The site on this target, a DUF6303 family protein from an unclassified Streptomyces, posed a mixed chemical problem. Its strands presented aromatic rings among polar and charged side chains, while an adjoining loop offered hydrophobic residues and exposed backbone. A nanobody had to cover the greasy surfaces without leaving the polar groups unpaired. All structures and binding outcomes here were computed, not measured.

Target sequence: MFRAQMTNSGDSWCLYVVLLGVEHWPQRVWPSGHGVPTLVERAQALADMGYEIAPAEWWSWGEYGTDPVDPAGHAALYASVQVIRVSLVASR

Starting nanobody: EVQLQESGGGLVQAGGSLRLSCAASGSTYGIPVEGWYRQAPGKQREVVAVIYVDGYTEYVDSVKGRFTISRDNAKNTVYLQMNSLKPEDTAVYYCNVVTGPDIDDKEWGKGTLVTVSS

Numbering runs sequentially along each chain. Residues belong to the nanobody unless marked as the target's. The starting design was the first lead, and each trial was built on the current lead and compared with it.

## Trial 1: CDR2 and CDR3

For T57→I/P101→G/D104→M, the predicted binding verdict was unfavorable. P101 had nestled against target Y16, W25 and Q27 and formed a backbone-to-backbone hydrogen bond with that tryptophan. Glycine managed only a backbone hydrogen bond to target Q27, so losing proline's rigid ring probably mattered. I57 stayed off the interface, M104 grazed target E23, and the nanobody moved.

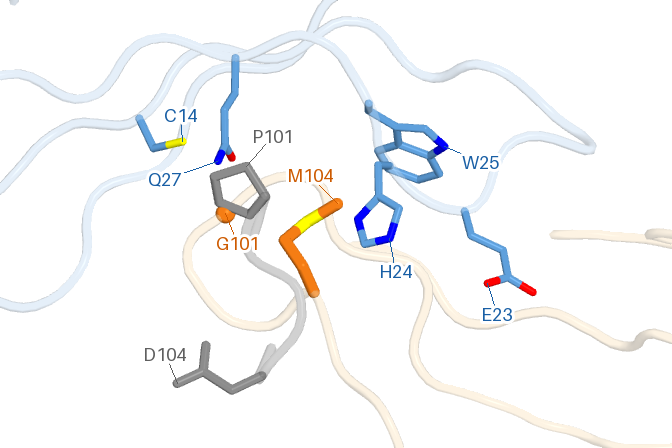
P101→G/D104→M near target E23, W25 and Q27, with the old binder overlaid on the new pose, old side chains gray, new ones orange and target residues blue. Here and below, any dashes link polar atoms that lie close in one sampled model; some don't hold up in repeat predictions, and the text doesn't count them.

## Trial 2: CDR3

D102→A/I103→S/K106→Q was predicted to compromise affinity. Alanine could not replace D102's hydrogen bond to target Q27. Glutamine lost K106's hydrogen bond to the backbone of target E23 and its packing against target W25. S103 still touched target E23, but the binder shifted and framework Y37 let go of target G21.

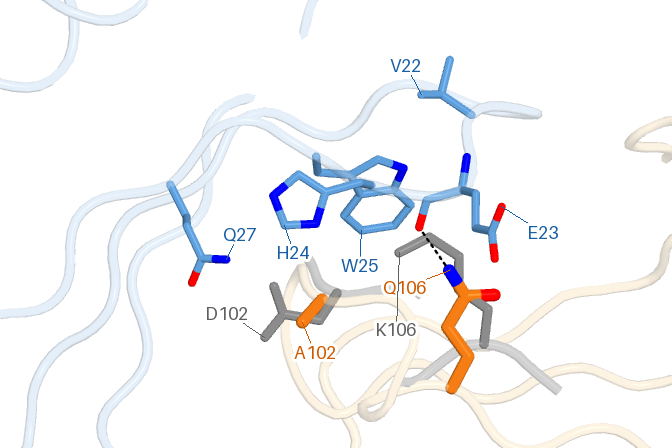
K106→Q/D102→A beside target E23, W25 and Q27.

## Trial 3: CDR2 and CDR3

Y52→W/Y56→I/I103→L weakened the modelled interaction. The larger W52 left target R3 to I56 and spread over target Q5, Y16, V18 and W25. L103 moved from target E23 to target Y16, W25 and Q27. These gains came in an altered pose that cost Y37 and V98 their contacts, suggesting that the new packing displaced the old.

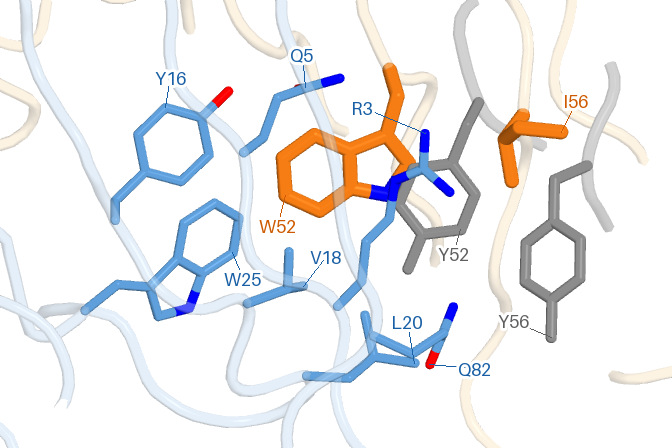
Y52→W/Y56→I among target R3, Y16, V18 and W25.

## Trial 4: All three CDRs

The predicted call on P32→W/E58→W/V98→F was reduced binding. W32 extended proline's contact with target Y64 to target T7 and Y78. F98 kept target W25 and added target L20, while W58 found no partner. The extra bulk may have pushed the binder out of position, since Y37 and K106 lost their hydrogen bonds to the target loop.

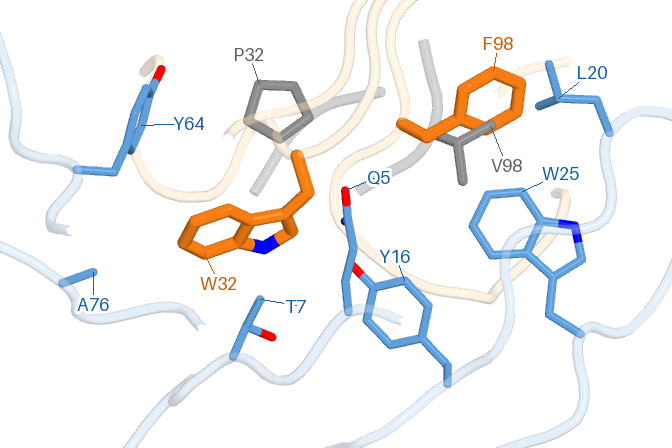
P32→W/V98→F with target T7, L20, W25 and Y64.

## Trial 5: CDR1 and CDR3

Against the current lead, G30→W/P32→Y/P101→T likely lost on binding. W30 lay along target residues 64 to 67, and Y32 added target T7 and A76. In the rearranged complex, however, T101 sat by target S9, away from proline's aromatic partners. A broader CDR1 surface apparently did not compensate.

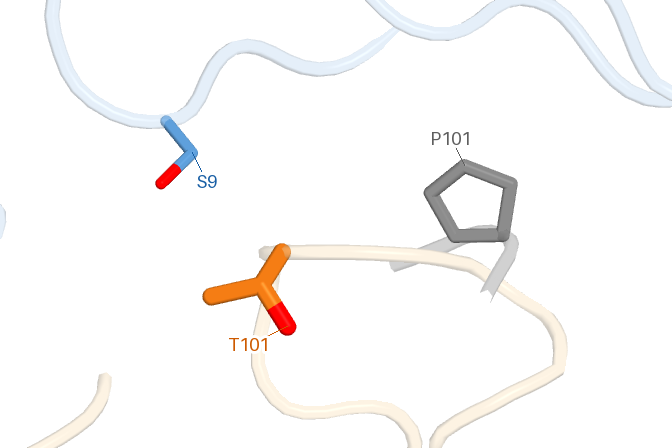
P101→T near target S9, with the old binder overlaid on the new pose.

## Trial 6: CDR1 and CDR3

V33→I/T99→L/I103→S was expected to leave the nanobody better able to bind, and became the current lead. V33 had only brushed target Q5, whereas the slightly longer isoleucine reached the hydrophobic surfaces of target V18 and W25. S103 stayed against target E23 and added a backbone-to-backbone hydrogen bond with it. L99 made no lasting contact, and the pose held. Either gain could have helped, but serine had formed no such bond in trial 2, so its value may depend on its neighbors.

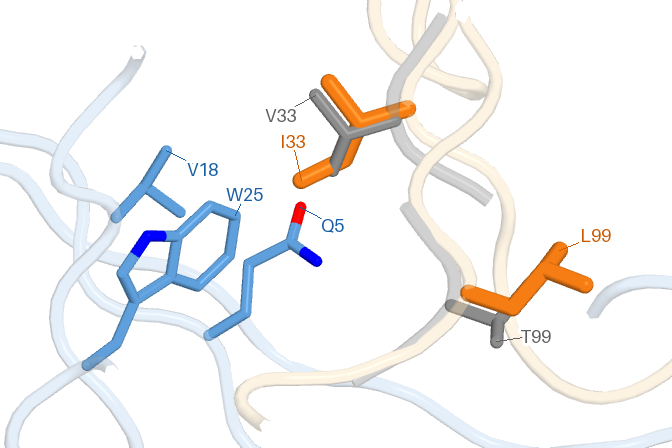
V33→I/T99→L with target Q5, V18 and W25.

## Trial 7: CDR2 and CDR3

For Y52→T/D102→A/K106→F, the computed verdict was strongly unfavorable. Threonine touched target Q5 in place of tyrosine's partners, target R3 and V18. A102 gave up hydrogen bonds to target H24 and Q27, and F106 came away from the target. As the binder moved, the unchanged I31 also lost target T7, Y64 and Y78.

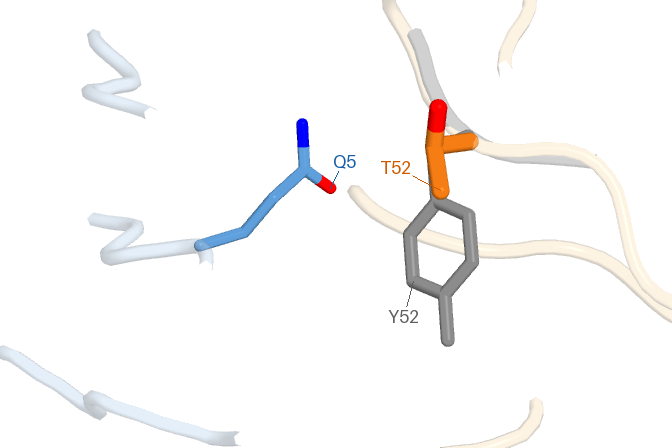
Y52→T near target Q5, with the old binder overlaid on the new pose.

## Trial 8: CDR1 and CDR3

I33→S/G100→T/D102→L severely compromised predicted affinity. S33 traded hydrophobic packing against target V18 and W25 for a hydrogen bond to target Q5. T100 gained a backbone hydrogen bond to target Y16, while L102 lost aspartate's bonds and leaned on target E23. The new polar contacts seemed poor compensation in a pose that again dislodged I31.

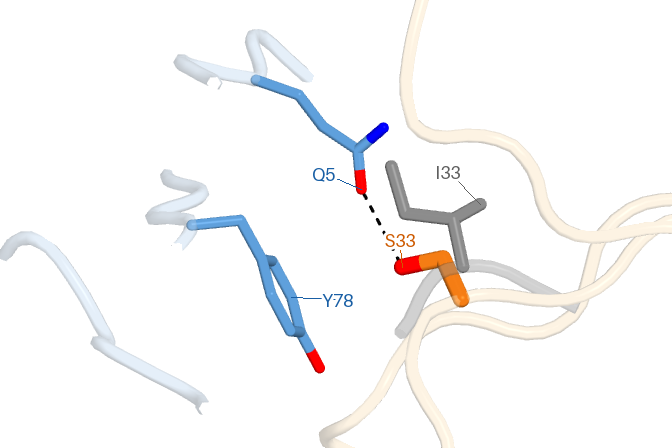
I33→S with target Q5 and Y78, the old binder overlaid on the new pose.

## Trial 9: CDR2 and CDR3

Y52→V/V53→I/S103→G greatly weakened the predicted interaction. I53 kept valine's contacts with target Y64 and Y78, making it the least obvious cause. V52, like threonine earlier, reached only target Q5, and G103 lost its hold on target E23. The binder settled differently, with I31 detached.

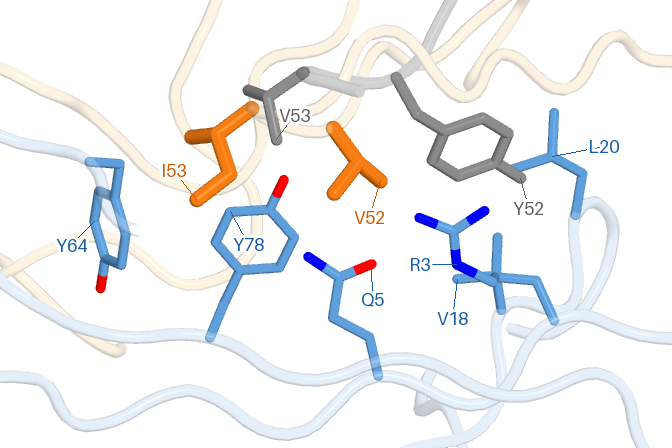
V53→I/Y52→V with target R3, Q5, Y64 and Y78.

## Trial 10: CDR1 and CDR3

The predicted call on I31→L/P32→I/D102→Y was sharply reduced binding. L31 merely skimmed target Y64, where isoleucine had also engaged target T7 and Y78. I32 turned to target Y16, Y102 exchanged hydrogen bonds for contact with target V29, and P101 slipped off target W25. Side-chain shape may matter at 31, although the simultaneous swaps prevented a clean test.

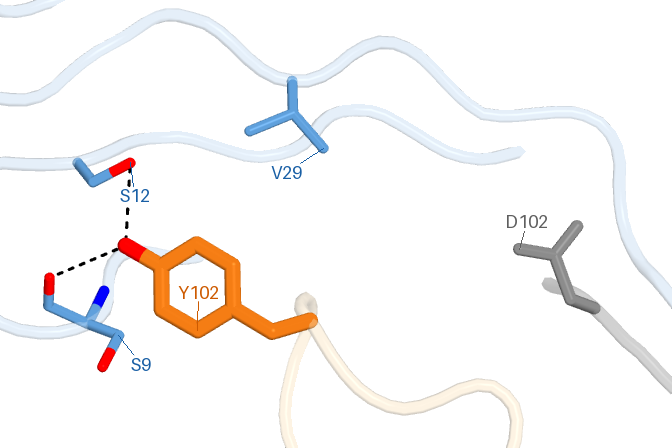
D102→Y near target S9, S12 and V29, with the old binder overlaid on the new pose.

## Trial 11: CDR2 and CDR3

Against the current lead, Y56→Q/D102→L/K106→Y likely lost on binding. Position 56 gave up only faint contacts. The bigger change was in CDR3, where L102 and Y106 abandoned hydrogen bonds with target H24, Q27 and E23 and landed by target S9 and T66. Those polar links had plausibly helped to orient the binder.

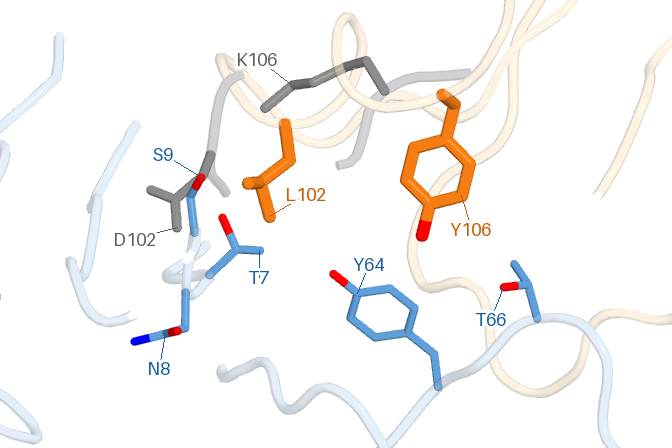
D102→L/K106→Y near target S9 and T66, with the old binder overlaid on the new pose.

## Trial 12: All three CDRs

G30→K/D54→N/K106→R was expected to leave the nanobody less able to bind. The pose held, K30 reached target A76, and R106 hydrogen-bonded to the backbone of target V22 as well as E23. Neutral N54, however, rested against target Y78 and lost D54's salt bridge to target R3. That was a plausible cost, along with Y37's lost hydrogen bond.

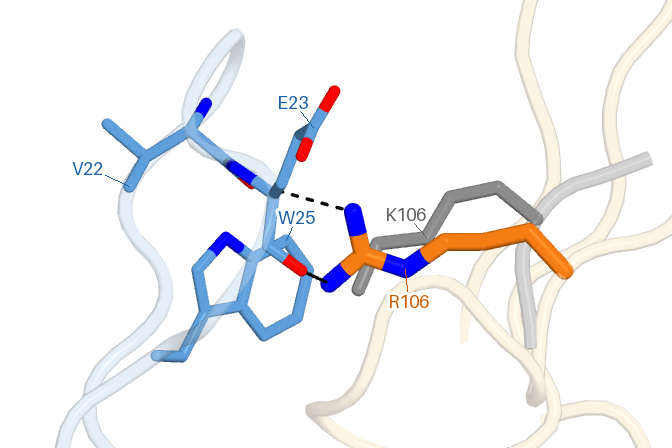
K106→R beside target V22, E23 and W25.

## Trial 13: All three CDRs

For Y29→D/Y56→G/D102→N, the predicted verdict was favorable, and this variant became the current lead. Neither tyrosine had made a firm contact; D29 now grazed target S9, and G56 touched nothing. N102 retained the hydrogen bond to target Q27, though not the one to target H24. Removing a negative charge near target E23 might have helped, but the contacts did not explain the gain.

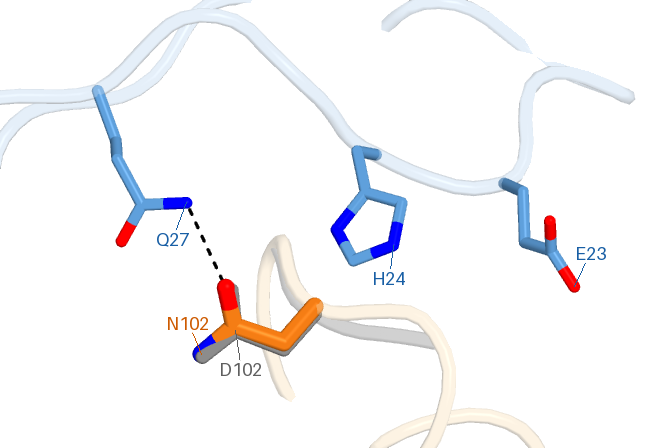
D102→N with target E23, H24 and Q27.

## Trial 14: CDR2 and CDR3

Y52→R/E58→W/P101→K badly compromised predicted affinity. The variant could not be placed reliably on the target, so its contacts were unknown. Arginine replaced a tyrosine lying against the positively charged target R3, and lysine replaced the proline beside target Y16 and W25. Either could plausibly have disrupted the fit.

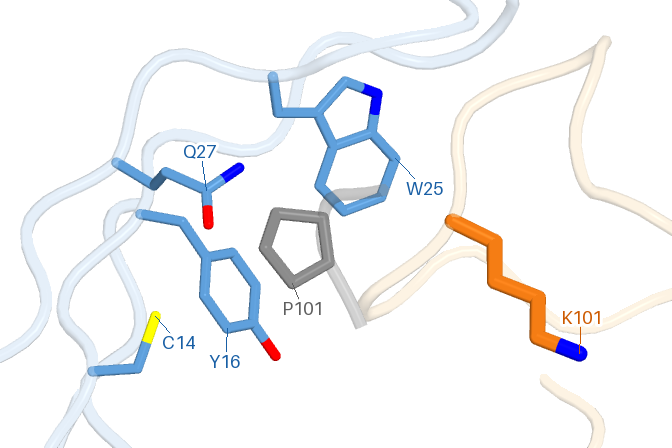
P101→K near target Y16, W25 and Q27, with the variant overlaid on the earlier design's pose.

## Trial 15: CDR2 and CDR3

D54→L/V98→N/P101→R weakened the modelled interaction by a wide margin. L54 exchanged the salt bridge for contact with target Y78. N98 and R101 both left target W25, the arginine only glancing off target S9 and Q27. The binder shifted, probably because it had lost both its charge pair and its nonpolar cover for that tryptophan.

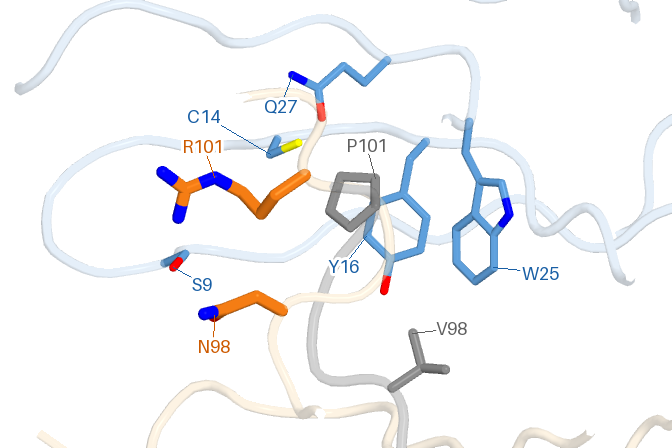
P101→R/V98→N with target S9, Y16, W25 and Q27.

## Trial 16: CDR3

The predicted call on G100→W/P101→M/S103→K was much poorer binding. W100 reached target S9 and C14, but M101 and K103 lost all the contacts of their predecessors, including the backbone bonds to target W25 and E23. Methionine is nonpolar, so hydrophobicity at 101 apparently could not preserve the fit in this bulkier loop.

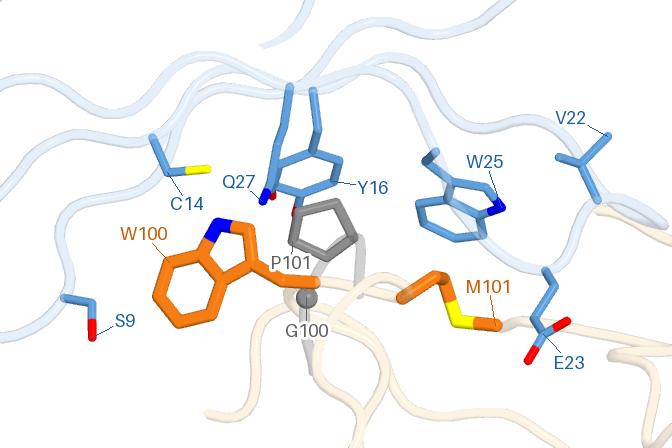
P101→M/G100→W with target C14, Y16, E23 and W25.

## Trial 17: CDR1 and CDR2

Against the current lead, G30→E/V53→G/D54→R likely lost heavily on binding. E30 gained a hydrogen bond to target S9, but G53 surrendered most of valine's packing against target Y64 and Y78. R54 made a backbone hydrogen bond to target Y78, and its reversed charge could not pair with target R3. The pose survived, pointing to local losses.

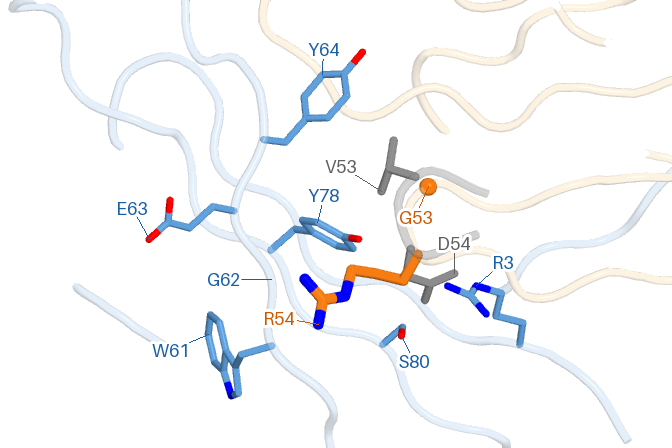
D54→R/V53→G with target R3, Y64 and Y78.

## What the target wants

The best design came from trial 13 and carried Y29→D/V33→I/Y56→G/T99→L/D102→N/I103→S. It was predicted to bind far better than the start, with a confidently modelled interface.

Final nanobody: EVQLQESGGGLVQAGGSLRLSCAASGSTDGIPIEGWYRQAPGKQREVVAVIYVDGGTEYVDSVKGRFTISRDNAKNTVYLQMNSLKPEDTAVYYCNVVLGPNSDDKEWGKGTLVTVSS

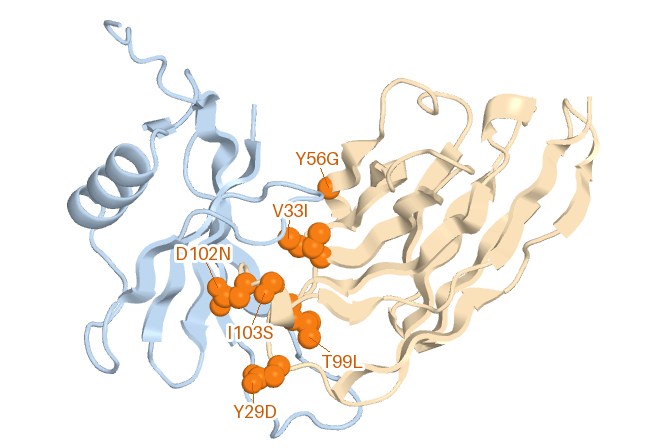
The final complex, with the target pale blue, the binder pale orange and side chains that differ from the start as orange spheres.

Because swaps came in groups, each preference is an inference. On the target's strands, the predictions favored compact nonpolar side chains, I31, P32 and V53, around target Y64 and Y78. They also favored Y52 and an acidic D54 beside target R3.

Around target W25, they favored I33, V98 and especially P101, which no improved variant replaced. Along that loop, the preferred design used V50 against target L20 and hydrogen bonds from Y37, S103 and K106 to the target backbone. Position 102 appeared to suit a short polar side chain able to bond with target Q27.

The predictions argued against adding aromatic bulk to CDR1 or CDR3, removing the negative charge at 54, placing nonpolar residues at 102, or accepting new contacts that pulled I31 or P101 from their partners.